Student: The target is the sulfur carrier protein ThiS from Dermatophilaceae: MPDPAHDHHLHAAPDEAPVDADPVGAVRVHVNDEPRTVATGTTCRDLVADLTGRAIGDDGRPLEGPGLGSALAVDGEVVPRGAWALTPLTDGARLEFVTAVQGG
The starting binder is a nanobody, numbered sequentially along its chain: QVQLVESGGGLVQAGGSLRLSCGASGTLSSLNVVGWYRQASGKQRELVASIWSKGATAYADSVKGRFTISRDNAKNTVYLQMNSLKPEDTAVYYCKALKYRGEDADEYWGQGTQVTVSS

Predicted complex (target, then binder):
């Protein structure tokens, strides 16, 4: 029976990707000019949760603890906090994320 | 001004399929993101799937591989194709749309359509 690796270049095609090949269904973005690979279907809320280490609710607020003074733009367009949970990341998107509660 | 109307709900046996439609009375292409939510009796409303105006989609883990969201701007309609339905998919399904306004968004909801999956 064919291996799923036949359908995608997992660890077998180093000329297109870093040491590990992107998994099937991956999205490549830049966050504050740093490249990042996330699973297809990752939303702005999911990304902010990963970047801040905080559990983020559907309204874009942390589930516990003080609020974040944060803003997010995708390809130059502000994505409001209330829309983060609905807004999926597009392959190749360039994101700018800032928060006042980030440590220096 | 946008009004959203859901249709396509009903009673279906487990393993069956339904296609929900969310018709927009205004211009669908002016809305930044459209999503389907569901609320089962006694539970909090949860996001099921969303589609961004630029085509990216997201799905709740519980529906990945079974549900597909799509949009047809010419018909001002967003669809949710639901395959391999399970009794736990039983809920009222709501369409929600957002139009971004800087750091705020205008929010629009439909009235909901019932989906009941019998075992």
């Amino acid at each position: 029976m064919p291996d799923p690796a036949h359908d995608h270049h997992l660890h077998a095609a180093p000329d297109e990707a870093p040491v590990d090949a992107d998994p099937v269904g991956a999205v490549r973005v830049h966050v504050n000019d740093e490249p990042r690979t996330v699973a297809t279907g990752t939303t702005c809320r999911d990304l902010v949760a990963d970047l801040t280490g905080r559990a983020i609710g559907d309204d874009g607020r942390p589930l516990e603890g003080p609020g974040l003074g944060s803003a997010l733009a995708v390809d130059g367009e502000v994505v409001p906090r209330g829309a983060w949970a609905l807004t999926p990341l597009t392959d190749g998107a360039r994101l700018e994320f800032v928060t006042a509660v980030q440590g220096g | 001004q946008v009004q959203l109307v859901e249709s396509g709900g009903g009673l279906v046996q487990a393993g069956g399929s339904l296609r929900l439609s969310c018709g927009a009375s205004g211009t669908l292409s002016s809305l930044n993101v459209v999503g389907w939510y569901r609320q089962a009796s006694g539970k909090q409303r949860e996001l099921v799937a969303s589609i961004w105006s630029k085509g990216a989609t997201a799905y709740a883990d519980s529906v990945k591989g079974r549900f597909t969201i799509s949009r047809d701007n010419a018909k001002n309609t967003v669809y949710l194709q639901m395959n391999s339905l399970k009794p736990e998919d039983t809920a009222v399904y709501y369409c929600k749309a957002l139009k971004y306004r800087g750091e705020d968004a205008d929010e629009y909801w439909g009235q909901g359509t019932q989906v009941t999956v019998s075992s």

Tutor: All structures and outcomes here are computed predictions, with no experimental check.

Student: Is predicted binding lower or higher after S50R in the binder?

Tutor: Much lower. S50, in CDR2, hydrogen-bonds to the backbone of target L86 and rests against that leucine. With arginine, no reliable binding arrangement emerges. A long, charged side chain probably cannot fit where the small serine sits.

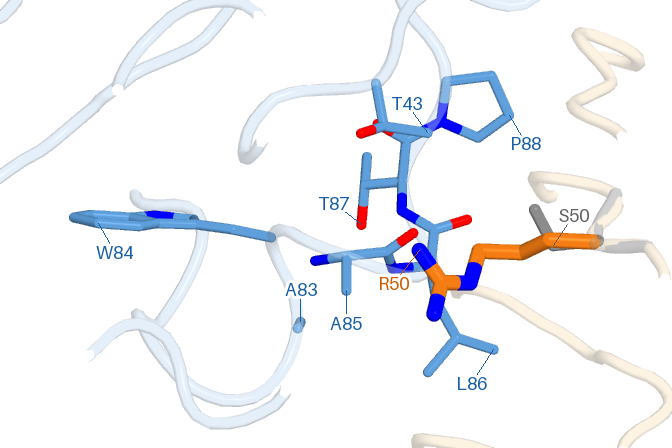
S50R is overlaid on the earlier pose near target L86, with the old side chain gray, the new one orange and target residues blue. The close-ups each come from a single predicted structure, whose polar contacts are dashed; the text goes by what most predictions agree on, which may be fewer bonds.

Student: What is the predicted verdict on T57V?

Tutor: Neutral, so the starting design remains the current lead. This CDR2 threonine only grazes target G41 and P88, and valine does the same. Exchanging its hydroxyl for a methyl seems to matter little at the rim of the interface.

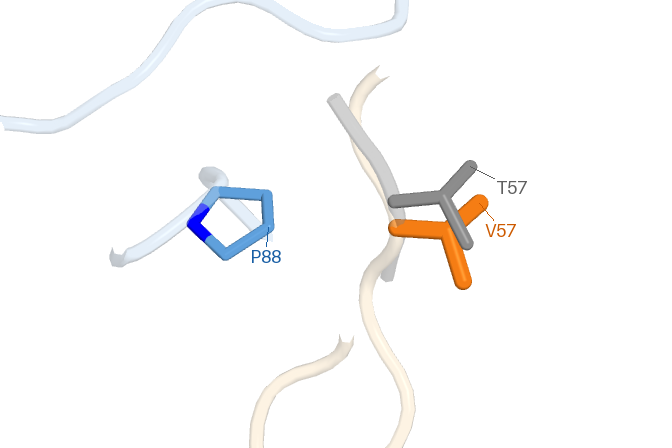
T57V is shown with target P88.

Student: Which is predicted to bind more tightly, the Y100F variant or the current lead?

Tutor: The variant, by a wide margin, and it becomes the lead. In CDR3, Y100 lies against target E77, V79, P80 and A83 and hydrogen-bonds to target T87. Phenylalanine keeps the ring contacts and gives up the hydrogen bond. Perhaps the hydroxyl costs more to strip of water than that bond repays, so a nonpolar ring suits the patch better.

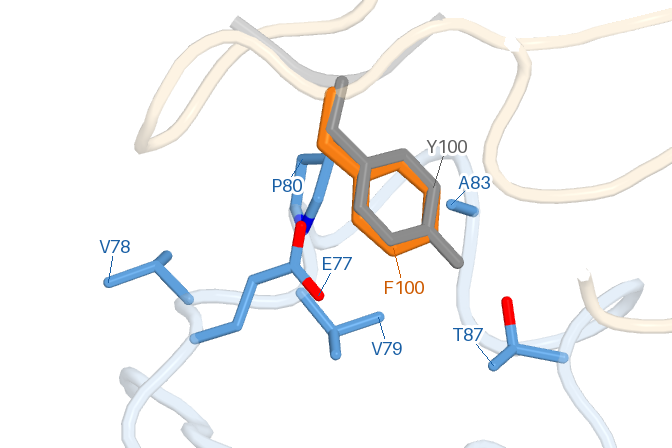
Y100F is shown among target E77, V79, P80, A83 and T87.

Student: Would S50A be expected to strengthen the binder's grip?

Tutor: No, it weakens the predicted grip severely, and the complex has no dependable structure. Alanine lacks the hydroxyl that serine offers to the backbone of target L86. Since alanine is smaller, crowding is an unlikely cause, and the hydrogen bond itself appears to matter.

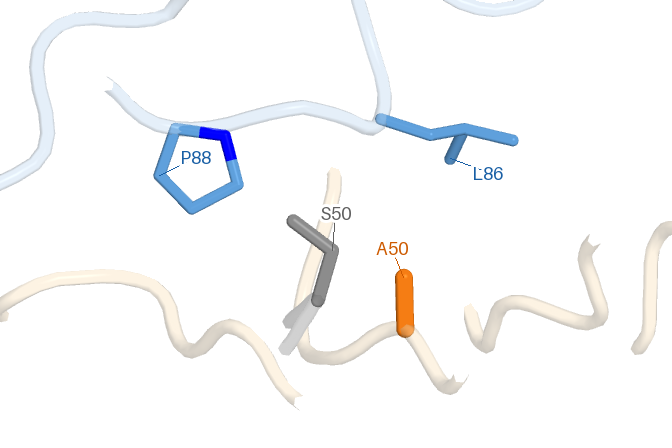
S50A is shown with target L86 and P88.

Student: Up, down or flat: predicted binding after W52L?

Tutor: Up, and the replacement joins Y100F in the lead. In CDR2, W52 touches target V74, T87 and P88. Leucine keeps T87 and P88 but loses V74, while the binder's framework residue L47 gains contact with target A85. The smaller side chain may let the binder settle more comfortably.

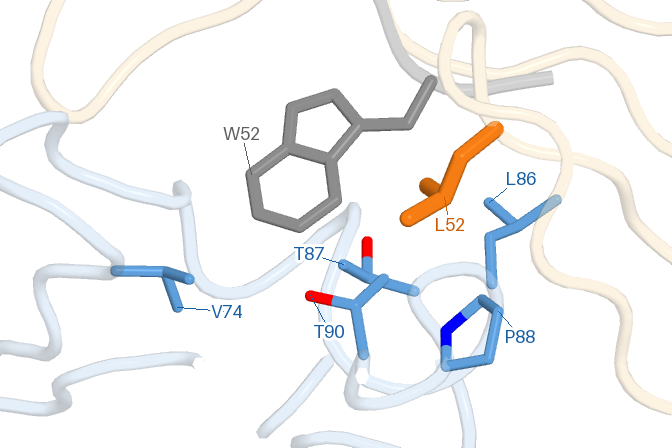
W52L is shown with target V74, T87, P88 and T90.

Student: Does F100L leave modelled binding lower or higher?

Tutor: Far lower. F100 covers target V79, P80 and A83, whereas the leucine variant cannot be placed on the target with confidence. Leucine is also nonpolar, so the patch seems to need the broad, flat face of a ring, a shape that stacks well against proline.

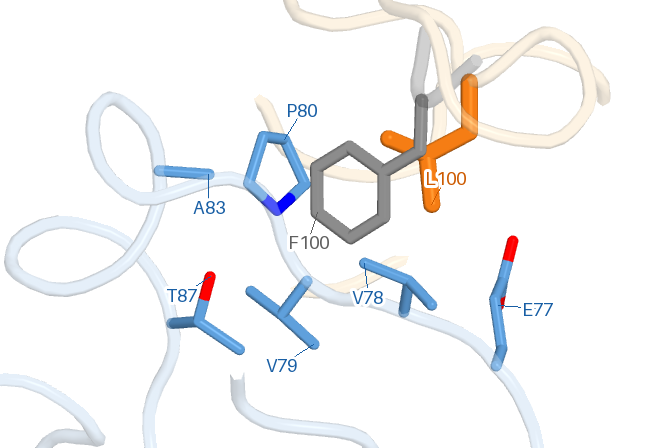
F100L is overlaid on the earlier pose beside target V79, P80 and A83.

Student: How do the predictions judge L52N?

Tutor: Beneficial, so the lead now carries N52 and F100. Leucine leans on target T87 and P88, while asparagine hydrogen-bonds to target T90 and the backbone of P88. Binder K54 and A56 also come against T90, although binder L47 loses target A85 and binder A56 loses P88. A compact amide apparently makes better use of these polar groups than a hydrocarbon can.

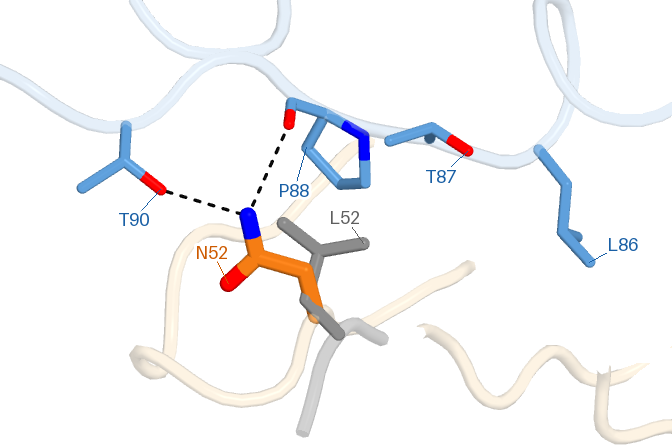
L52N is shown with target T87, P88 and T90.

Student: Between the N32H variant and the current lead, which has the tighter predicted hold?

Tutor: Neither; they look equivalent, and N32 stays. This CDR1 asparagine hydrogen-bonds to target E77. Histidine preserves that bond and also lies against the glutamate, to no evident benefit. Either side chain can donate a hydrogen bond to a carboxylate, which may be all this spot asks.

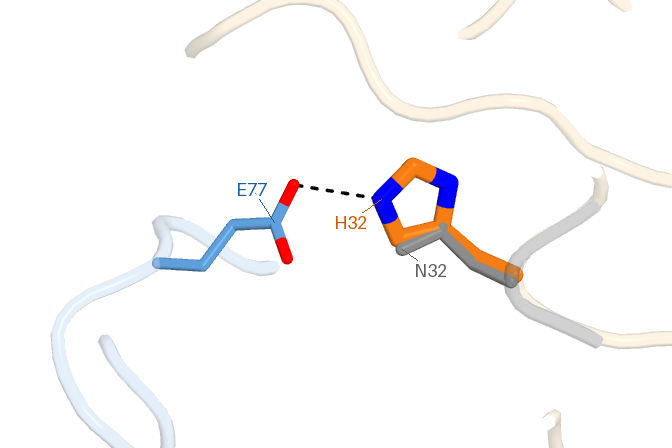
N32H is shown with target E77.

Student: Would N52D tighten the modelled grip?

Tutor: No, it weakens it. Aspartate keeps the hydrogen bond to target T90 but loses the one to the backbone of target P88, although binder A56 regains contact with that proline. Proline's backbone offers a carbonyl oxygen and no NH, so it needs a donor. Asparagine has one and charged aspartate does not, which likely explains the decline.

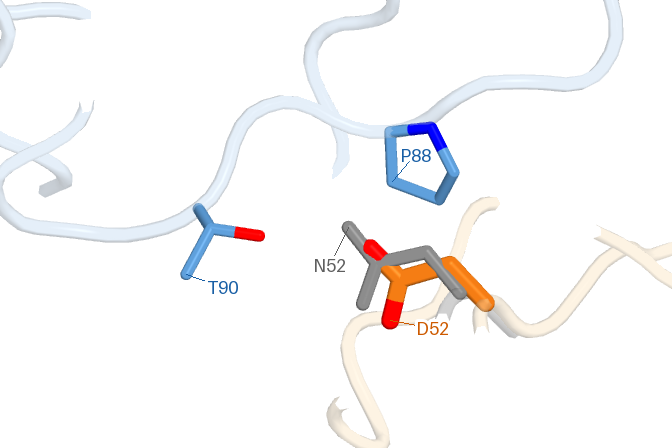
N52D is shown with target P88 and T90.

Student: Does computed binding go up, go down or stay flat with V33L?

Tutor: Down. V33, in CDR1, sits against target L86. Leucine keeps that contact and reaches target T87, and binder A56 picks up target P88. These additions do not account for the loss, though the longer side chain may fit awkwardly in a space that valine already fills.

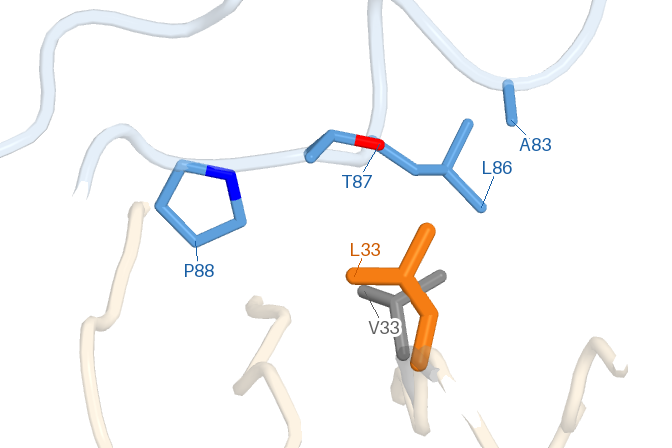
V33L is shown with target A83, L86, T87 and P88.

Student: Is predicted binding lower or higher with T57K?

Tutor: Neither; it is essentially the same, so T57 stays. Where threonine merely brushes target G41 and P88, lysine forms a salt bridge with target D22, and binder A56 meets P88. A salt bridge at the edge may earn little because water competes for both charges and the flexible lysine must be held still.

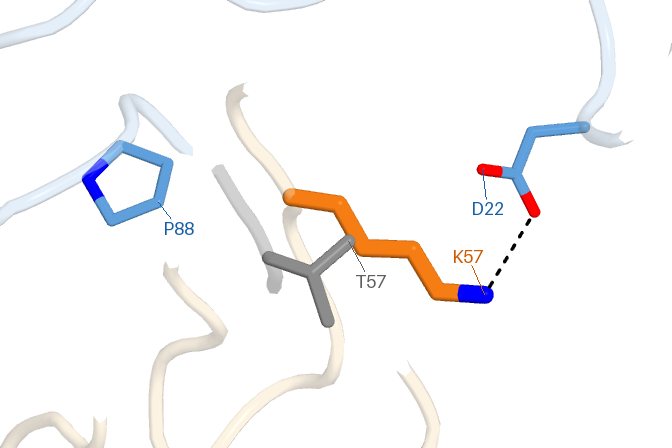
T57K is shown with target D22 and P88.

Student: What verdict do the predictions give on A58Q?

Tutor: Strongly detrimental. A58, in CDR2, nestles against target G41 and P88. Glutamine instead hydrogen-bonds to the backbone of target A85, and binder A56 and A105 gain contact with target P88 and P80, respectively. But binder Y37 and S50 both lose target L86, including the serine's hydrogen bond. The longer side chain seems to push the binder off a central anchor.

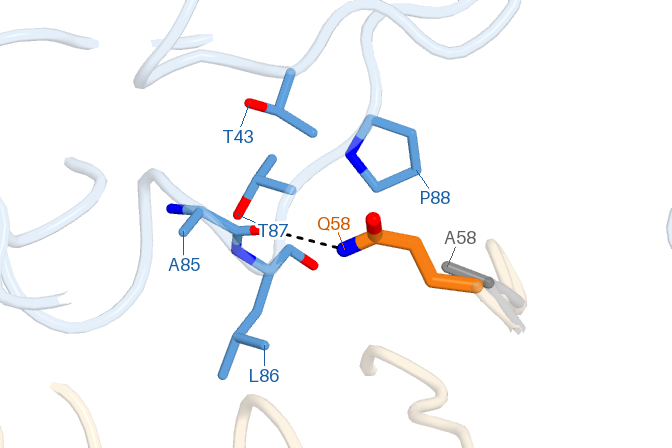
A58Q is shown near target A85, L86 and P88, with the old binder overlaid on the new pose.

Student: Take S50A now that N52 is present. Is the variant or the current lead expected to bind more tightly?

Tutor: The current lead. This time alanine has a modelled position, against target L86 and P88, but the hydrogen bond to the L86 backbone is gone. The predicted penalty is clear, though milder than before. N52 may help hold the loop in place, yet serine is preferred in both settings.

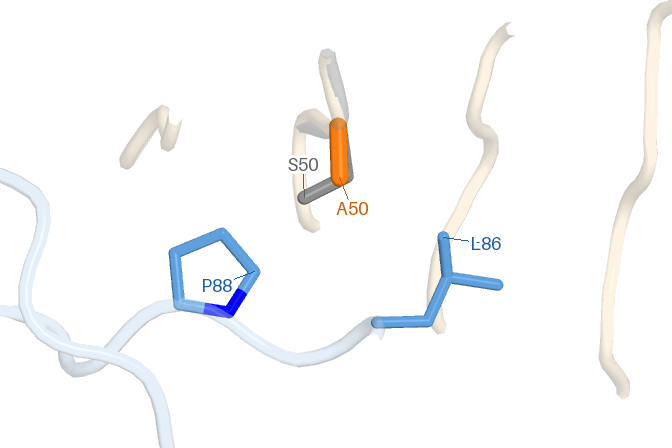
S50A in the N52 design is shown with target L86 and P88.

Student: Should A58S strengthen the predicted grip?

Tutor: No, it stays roughly where it is, and A58 is kept. Serine retains alanine's contacts with target G41 and P88 and adds a hydrogen bond to the G41 backbone. Set beside the glutamine result, this suggests that staying small matters more here than gaining a polar partner.

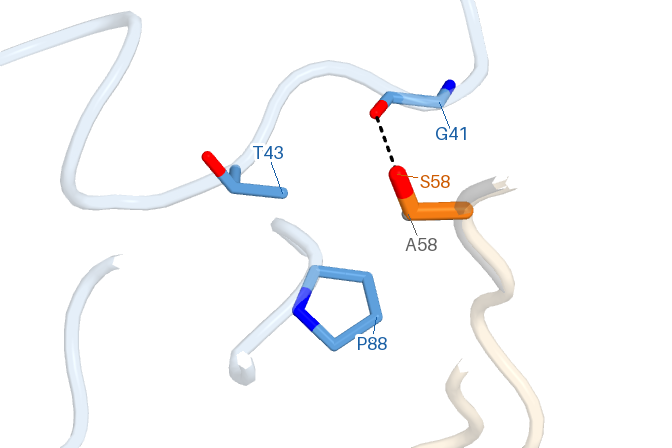
A58S is shown with target G41, T43 and P88.

Student: Up, down or flat for modelled binding after A56T?

Tutor: Sharply down. A56, in CDR2, lies against target T90, and with threonine there is no trustworthy bound structure to inspect. Threonine branches close to its backbone, so it may crowd T90 and disturb the nearby hydrogen bonds of binder N52.

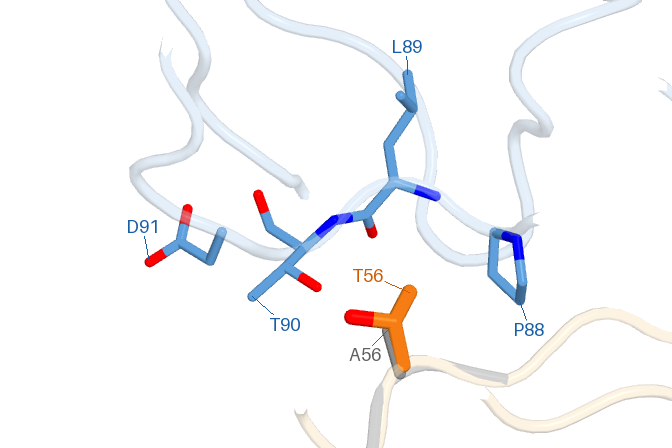
A56T is overlaid on the earlier pose beside target P88, L89, T90 and D91.

Student: Does D104N make computed binding lower or higher?

Tutor: Neither, and the lead is unchanged. In CDR3, aspartate and asparagine alike only skim target P80. With so little contact, the negative charge seems unimportant.

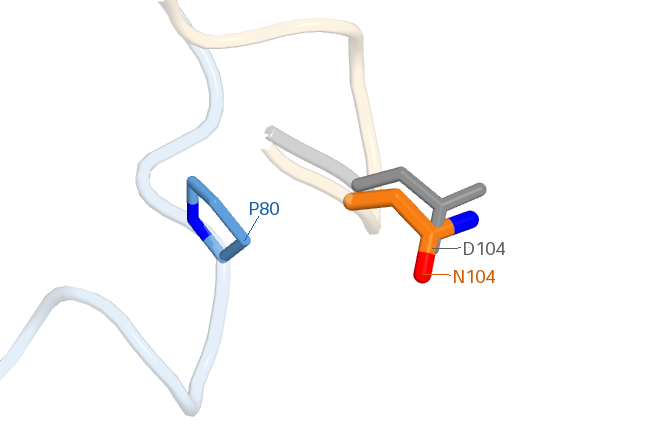
D104N is shown with target P80.

Student: And the predicted verdict on V34I?

Tutor: Neutral, so V34 stays. Neither valine nor isoleucine at this CDR1 position keeps up any contact with the target, and the binder appears to accommodate the extra carbon.

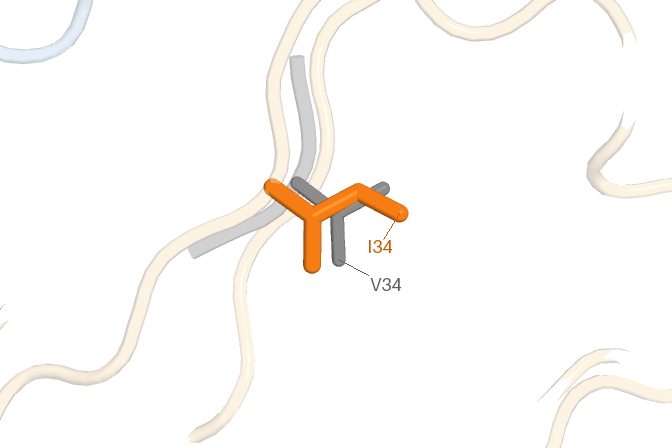
V34I is shown with no target residue close enough to draw.

Student: Which design comes out best overall?

Tutor: The one carrying W52N+Y100F, which has a confidently modelled interface and far better predicted binding than the start. Its sequence is: QVQLVESGGGLVQAGGSLRLSCGASGTLSSLNVVGWYRQASGKQRELVASINSKGATAYADSVKGRFTISRDNAKNTVYLQMNSLKPEDTAVYYCKALKFRGEDADEYWGQGTQVTVSS

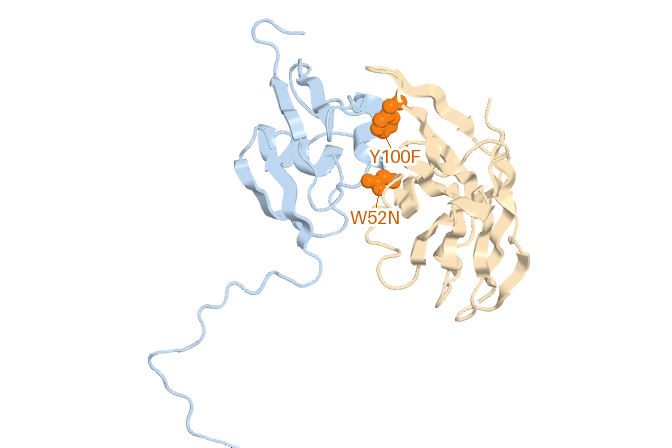
The final complex shows the target in pale blue, the binder in pale orange and the side chains that differ from the start as orange spheres.

Student: What does this target want from a binder?

Tutor: The predictions favor a nonpolar cradle for target L86, formed by binder V33, Y37, L47 and L98, with S50 hydrogen-bonding to the L86 backbone. At binder position 100 they favor phenylalanine, an aromatic ring without a hydroxyl, over target E77, V79, P80 and A83. At position 52 they favor asparagine, which can donate to the backbone of target P88 while also bonding to T90.

Binder positions 56 and 58 do best small: alanine at 56, and alanine or serine at 58. Asparagine or histidine at 32 serves target E77. Binder K54 forms a salt bridge with target D75 in the final model, but no variant isolates its value. Positions 34, 57 and 104 tolerate the replacements tried.

The predictions disfavor added bulk at 33, 50, 56 and 58, and the loss of the hydroxyl at 50, the donor at 52 or the ring at 100. An extra contact is no guarantee of better predicted binding, especially when it comes at the expense of the hold on target L86.